# Reading a minibinder's interface with a SleB domain protein

A phenylalanine stands out from a helix of the target, a bacterial cell wall hydrolase SleB domain-containing protein, with nonpolar neighbors and a run of lysine and arginine side chains close by. Our binder, 74 residues in three helices, is modelled against this surface.

Target sequence: MMSFIEGVLWLTLNIYHEARSEPQIGKLAVAHVTLNRALEKNQSVEEVVTAPYQFSWTFTKNSYLPREPEAFKECFRTALKAMISPDFTNGATYYHRKDIHPAWADSLTYVAQWGDHKFYRR

Starting binder: DDEEELLEALKKYVPKNPKFNPEVLEYVKELFKLFSELDNSDDPEKNIELAKKIFKVFMELLSFARKAKKKLNQ

Predicted complex (target, then binder):
């Protein structure tokens, strides 16, 4: 129970940071990438999300308000839906903006584009 | 409508877990109530206050879940 709800909450924060402006399908896809990485690495959602790059700064004890509460709402709904829905991304663990071409994409299996991001699996 | 489906799904997860905590469900219900108030408001000052309440409830739930995790590690 606590693991499930903690996953929802960390997923909410990650979607808000990574995809708050994406359509719901894009938000869901980012959520499933995060869940797939957690499973692959045998890590919690918290551990995946708070790895050195992204997320720990948003919880620096400053009283941060989400500047976009409507977007925050949609991220929470999406996180909860992702936790109770099967992975539709065929095991994706990577994504990038559609307008760039990172070198690592050449060695991965393309899955699909959802929103403004292209998704890949190993 | 979508909100109701998510609540029903959550209710299915909670009662089948022997460590069920009803406070989690109450926090989620409060978040959905605040989201509904946000949807029905066009007052910028009220929306700022709603955003504060939403984030406070969200962070309280996160703190609650993390404290429960720490007890399991003892």

All structures and effects on binding described here come from computational prediction, not from experiment. Each variant is built on, and compared with, the template, meaning the best design so far.

## 1. L10→I, F35→L and L38→H

Problem: What happens when L10→I in helix 1 joins F35→L and L38→H in helix 2?

Solution: The trio is predicted to be strongly deleterious, so the template stays. Binder residue 10 shifts from target F4 to I5, while residue 35 still meets target K73 and F76. Histidine 38 trades leucine's contacts with target P69 and E70 for a hydrogen bond to K73. Lost nonpolar packing may be the cost, but no single mutation can be blamed.

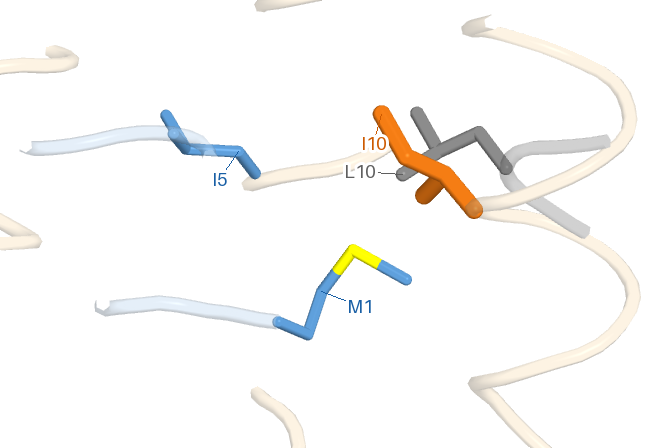
L10→I near target M1 and I5, with the old binder laid onto the new pose: old side chain gray, new one orange, target residues blue. These views use one predicted model apiece and draw its polar contacts as dashes; some don't hold up in repeat predictions, and the text doesn't count them.

## 2. R66→K

Problem: Does R66→K, which keeps the positive charge in helix 3, matter?

Solution: It underperforms in silico and is dropped. Arginine forms a salt bridge with target E46, whereas lysine only grazes E46 and E6. Arginine's longer reach and broader charged group probably suit this gap.

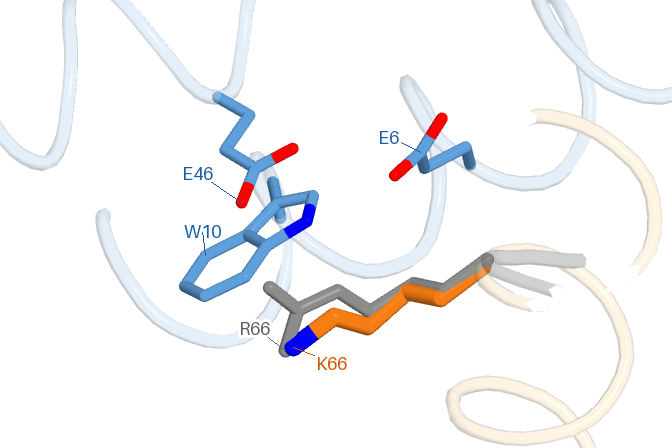
R66→K beside target E6, W10 and E46.

## 3. D2→E and L6→V

Problem: How does helix 1 respond to D2→E with L6→V?

Solution: The pair is predicted to destabilize the complex greatly and is discarded. Binder L6 lies across target R77, L80 and K81, but valine reaches only L80. Residue 2 keeps its salt bridge to target R77 and loses the one to K81, and binder A9 leaves target I84. A short, branched valine plausibly underfills the site, though the two mutations are confounded.

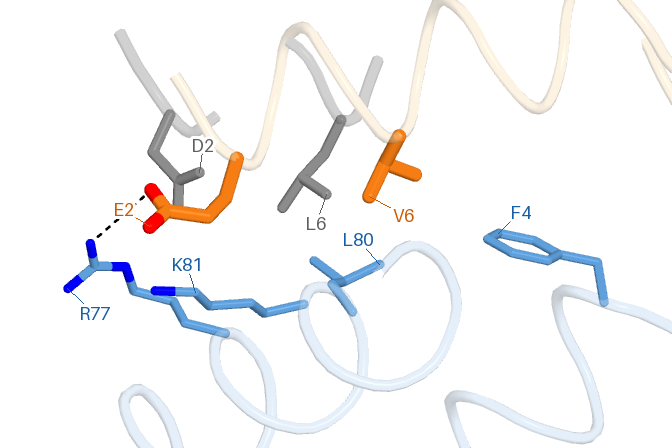
L6→V and D2→E near target F4, R77, L80 and K81, with the old binder laid onto the new pose.

## 4. L38→D

Problem: What does a negative charge do in helix 2, with L38→D?

Solution: It is predicted to be very harmful, and leucine stays. L38 rests against target P69 and E70, while the variant cannot be reliably placed on the target at all. Aspartate would presumably cover the proline poorly and repel the glutamate.

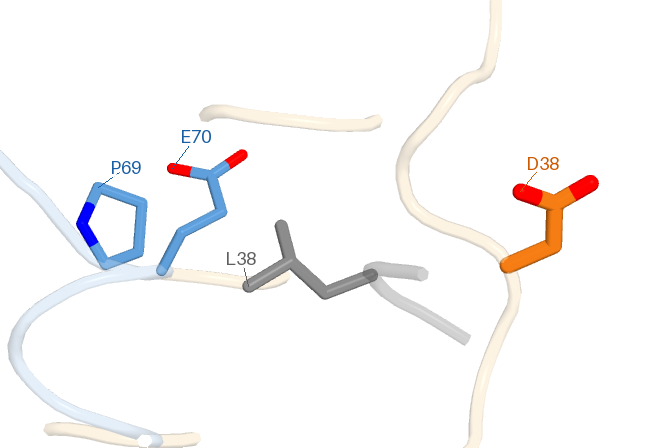
L38→D laid onto the earlier design's pose, beside target P69 and E70.

## 5. I48→K

Problem: What follows from I48→K, a nonpolar-to-charged swap in helix 3?

Solution: This variant outperforms in silico and becomes the template. Neither side chain touches the target consistently, so contacts do not explain the gain. Lysine may simply suit a position facing water.

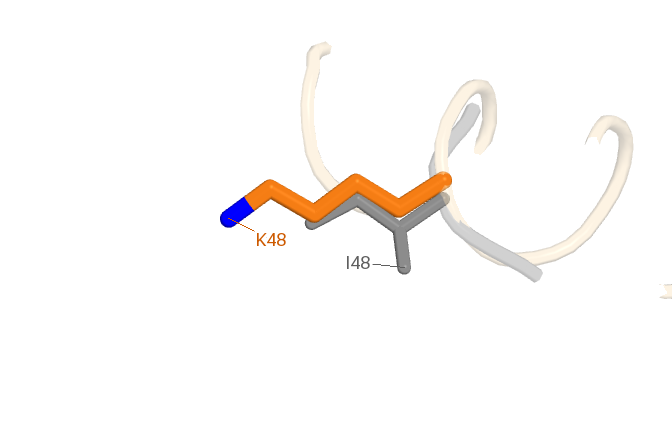
I48→K, with no target residue close enough to draw.

## 6. E3→D and Y13→H

Problem: Suppose two helix 1 side chains shrink, through E3→D and Y13→H. What then?

Solution: The pair is predicted to be beneficial, and both enter the template. Aspartate preserves the salt bridge to target R77. Histidine stays against target F4, though tyrosine's contact with I84 drops out here. Meanwhile target R77 exchanges binder D2 for D39 as a partner. That rearrangement might help, but neither mutation can claim the credit alone.

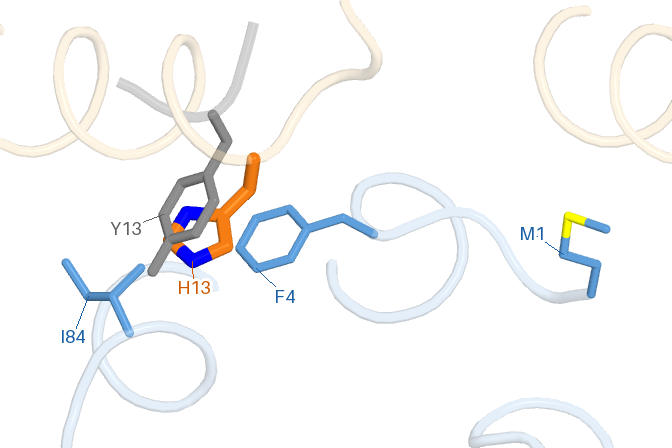
Y13→H near target M1, F4 and I84.

## 7. A51→G, F55→G and L62→M

Problem: How does helix 3 fare with A51→G, F55→G and L62→M?

Solution: Together they are predicted to stabilize the complex, and all are carried forward. The glycines largely give up A51's contact with target P69 and F55's with Y64, L65 and P66. Methionine, like leucine, lies against target L9 and W10. Elsewhere, binder L38 gains target K73, binder L72 gains target M2, and binder D39 nears the like-charged target E74.

Glycine usually weakens helices, and the contacts offer no clear explanation. Perhaps removing bulk lets the binder settle differently, or flexible methionine fits better.

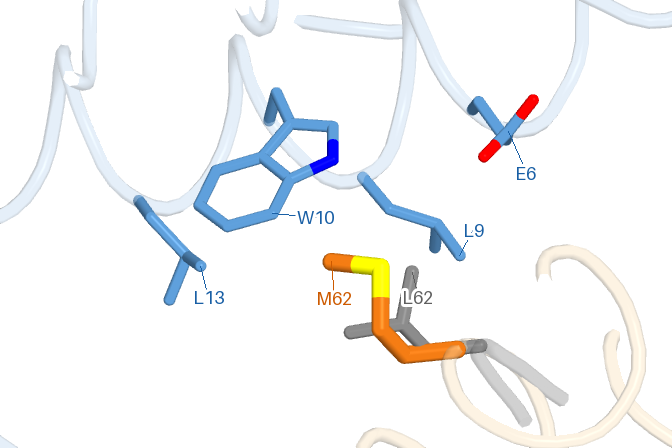
L62→M among target E6, L9, W10 and L13.

## 8. N17→Y, V24→I and S36→I

Problem: What comes of N17→Y in a loop, plus V24→I and S36→I in helix 2?

Solution: The set is predicted to be deleterious and is left behind. Isoleucine 24 adds target M2 to valine's contact with I5. Residue 17 has no lasting partner either way, and residue 36 loses its faint touch on target R77. These contacts leave the decline unexplained, although exposed nonpolar bulk could contribute.

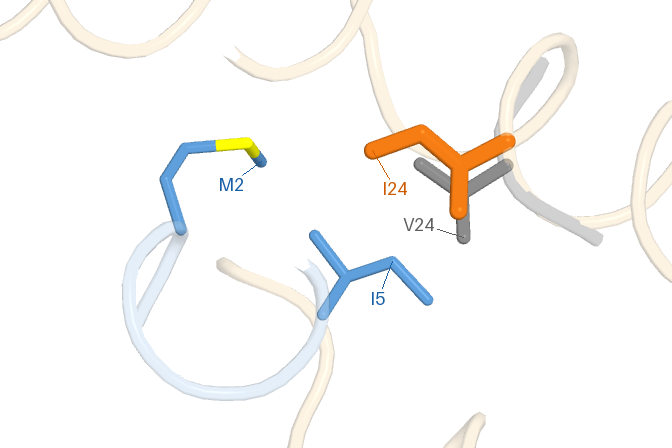
V24→I beside target M2 and I5.

## 9. L10→V

Problem: What is the effect of shortening a helix 1 leucine with L10→V?

Solution: The mutation is predicted to be neutral, and the template is unchanged. Valine loses target F4 but keeps L80, which binder F32 now also meets. That new contact may offset the loss.

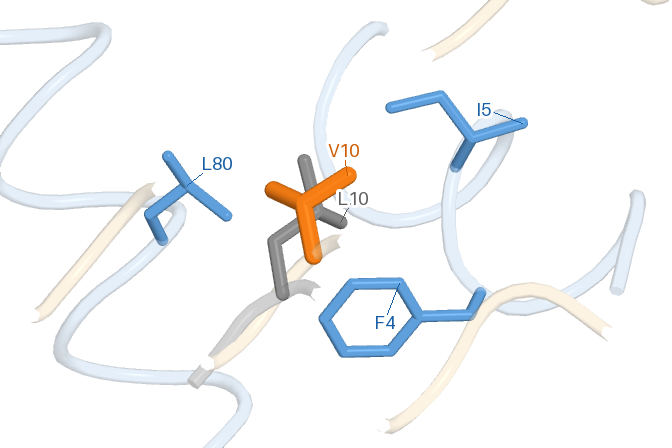
L10→V near target F4, I5 and L80.

## 10. N17→Y, F35→A and A65→V

Problem: What if bulk is redistributed by N17→Y, F35→A and A65→V?

Solution: The variant matches the template in silico and is not adopted. Alanine 35 keeps target K73 but loses F76 and R77. In helix 3, valine 65 presses on target M2, I5 and E6, which alanine only skims, and tyrosine 17 brushes target M1. Gains and losses may cancel, or each may be small.

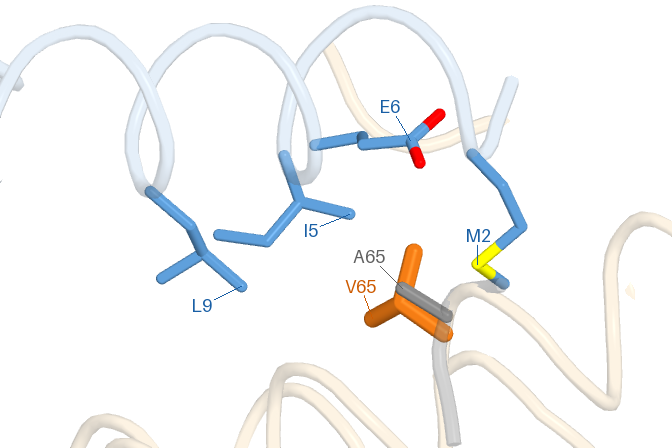
A65→V among target M2, I5, E6 and L9.

## 11. D1→S and D43→S

Problem: Does removing two loop charges, with D1→S and D43→S, change anything?

Solution: It is predicted to be harmless but no help, so the template stands. Neither position engages the target steadily, before or after. Binder P15, F20 and L72 lose contacts at target M1 and M2, suggesting that these count for little.

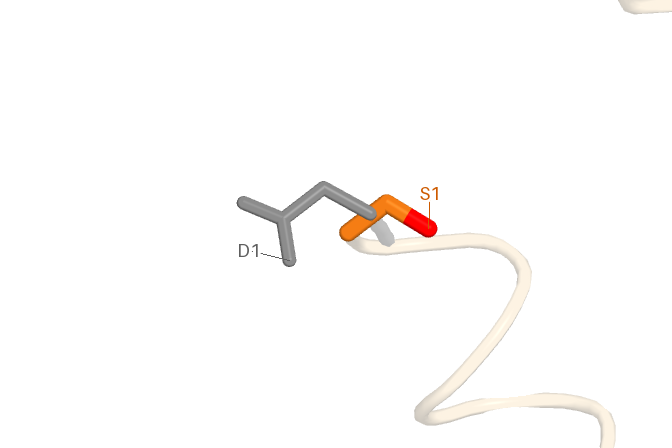
D1→S, with no target residue near enough to show.

## 12. V57→T

Problem: How is a hydroxyl group received in helix 3, through V57→T?

Solution: The predicted effect is neutral, and valine remains. Neither residue has a regular partner on the target, and threonine's similar shape probably eases the swap. Binder L72 again slips off target M2.

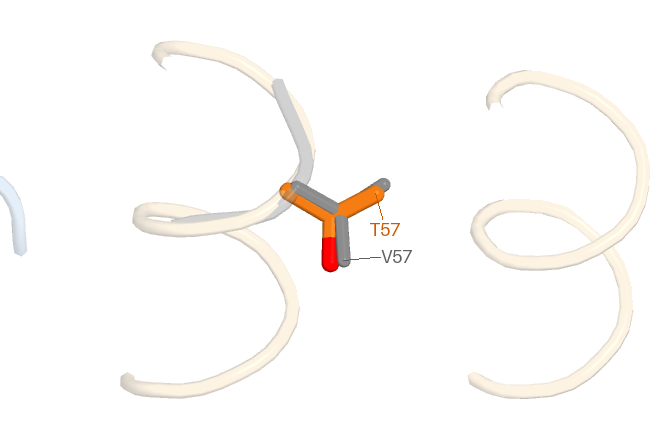
V57→T, with no target residue within drawing range.

## 13. V24→I and F35→A

Problem: What do V24→I and F35→A do together in helix 2?

Solution: They perform about as well as the template in silico and are not kept. Isoleucine again adds target M2, and alanine again releases target F76 and R77. Binder F32 picks up target L80, and binder R66 pairs with target E6. The ring at 35 appears dispensable, at least with such compensation.

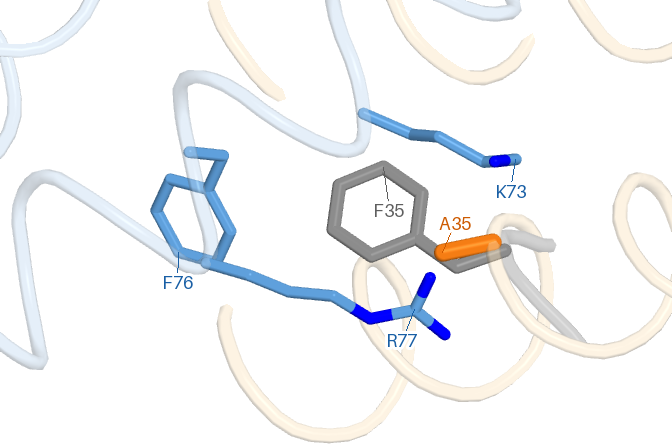
F35→A beside target K73, F76 and R77.

## 14. D2→E

Problem: What does D2→E do on its own?

Solution: It is predicted to be neutral, leaving the template as it is. Aspartate 2 has no steady partner by now, whereas the longer glutamate forms a salt bridge with target K81. Such pairs often add little when exposed to water. This points toward L6→V as the trouble in variant 3, although the template has since changed.

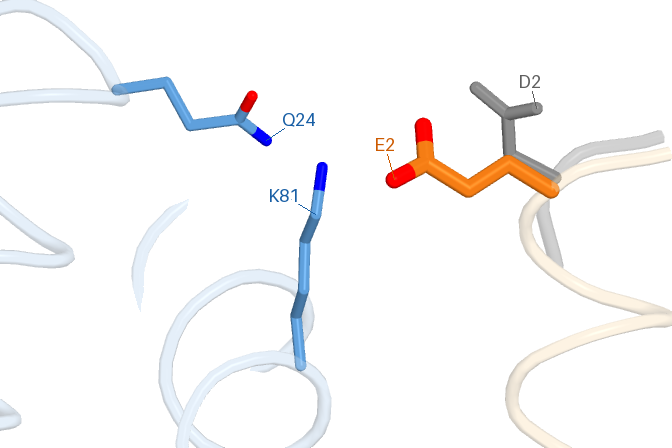
D2→E near target Q24 and K81.

## 15. L10→V, V24→I and I54→M

Problem: What results from one mutation per helix: L10→V, V24→I and I54→M?

Solution: The combination is predicted to be harmless, without displacing the template. Methionine 54 extends isoleucine's contact with target F72 to P69 and K73. Residue 10 loses target F4, and residue 24 gains target M2. Touching more of the target does not guarantee a better prediction.

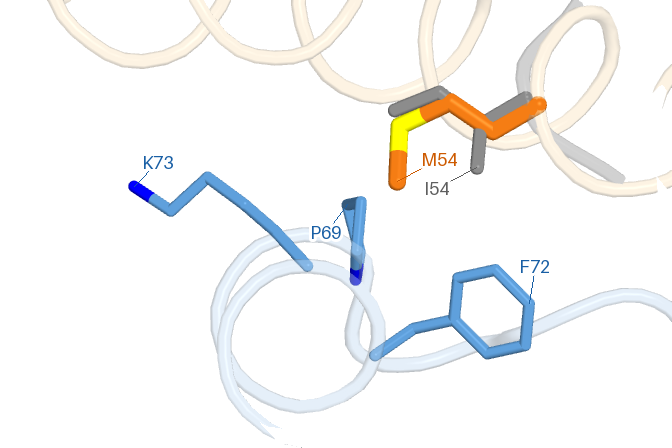
I54→M against target P69, F72 and K73.

## 16. N17→Y and F20→Y

Problem: How does the loop after helix 1 take N17→Y and F20→Y?

Solution: Predicted stability is about the same, and the template is retained. Residue 17 still finds no consistent partner. Tyrosine 20 loosens phenylalanine's contact with target M2, while binder L10 gains target M1. Since N17→Y and V24→I both occur in neutral variants, S36→I is the likeliest suspect in variant 8, though it is never tested alone.

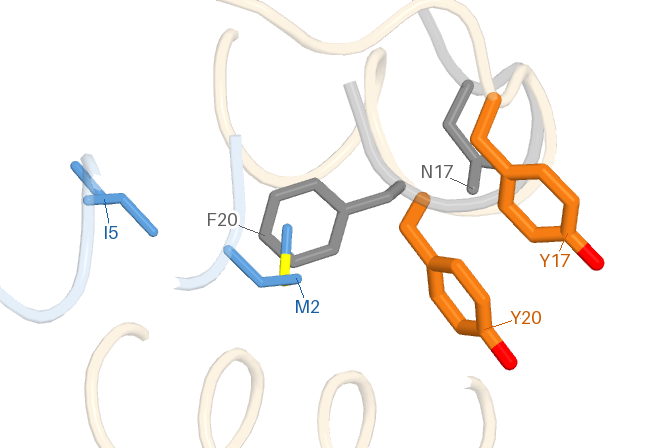
F20→Y and N17→Y with target M2 and I5.

## What this target wants

The best design is variant 7, which carries E3→D, Y13→H, I48→K, A51→G, F55→G and L62→M. It far outperforms the starting binder in silico, and its interface is predicted with confidence.

Final binder: DDDEELLEALKKHVPKNPKFNPEVLEYVKELFKLFSELDNSDDPEKNKELGKKIGKVFMELMSFARKAKKKLNQ

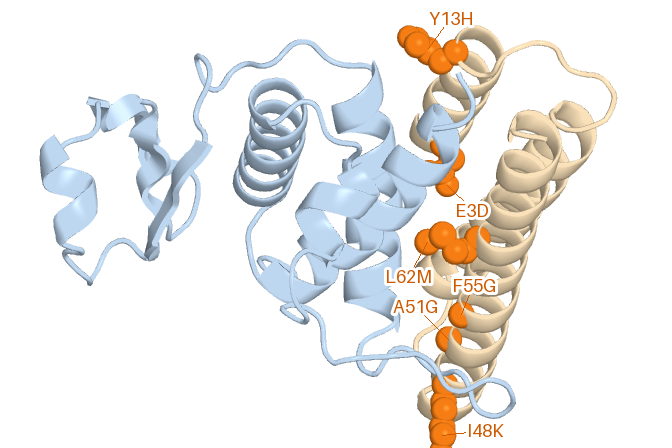
The final complex, with the target pale blue, the binder pale orange and side chains that differ from the start as orange spheres.

The predictions favor a nonpolar center. Binder V28, L31 and F32 surround target F76, the phenylalanine we began with, and binder F58 spans target L9, T12, L13, F72 and F76. These binder positions are never mutated, so their importance is inferred from the model. Beside them, binder L61 and M62 cover target I5, L9 and W10.

Toward the edges, the predictions favor leucine at 38 against target P69, arginine at 66 for target E46, and probably leucine at 6 along target R77, L80 and K81. Acidic residues at binder 3 and 39 complement target R77. Lysine at 48 is favored too, as are histidine 13 together with aspartate 3, and glycines 51 and 55 together with methionine 62.

Binder positions 10, 24, 35 and 54 accept some other nonpolar side chains without predicted gain. The changes to avoid are aspartate at 38 and lysine at 66 and, less certainly, histidine at 38, valine at 6 and isoleucine at 36.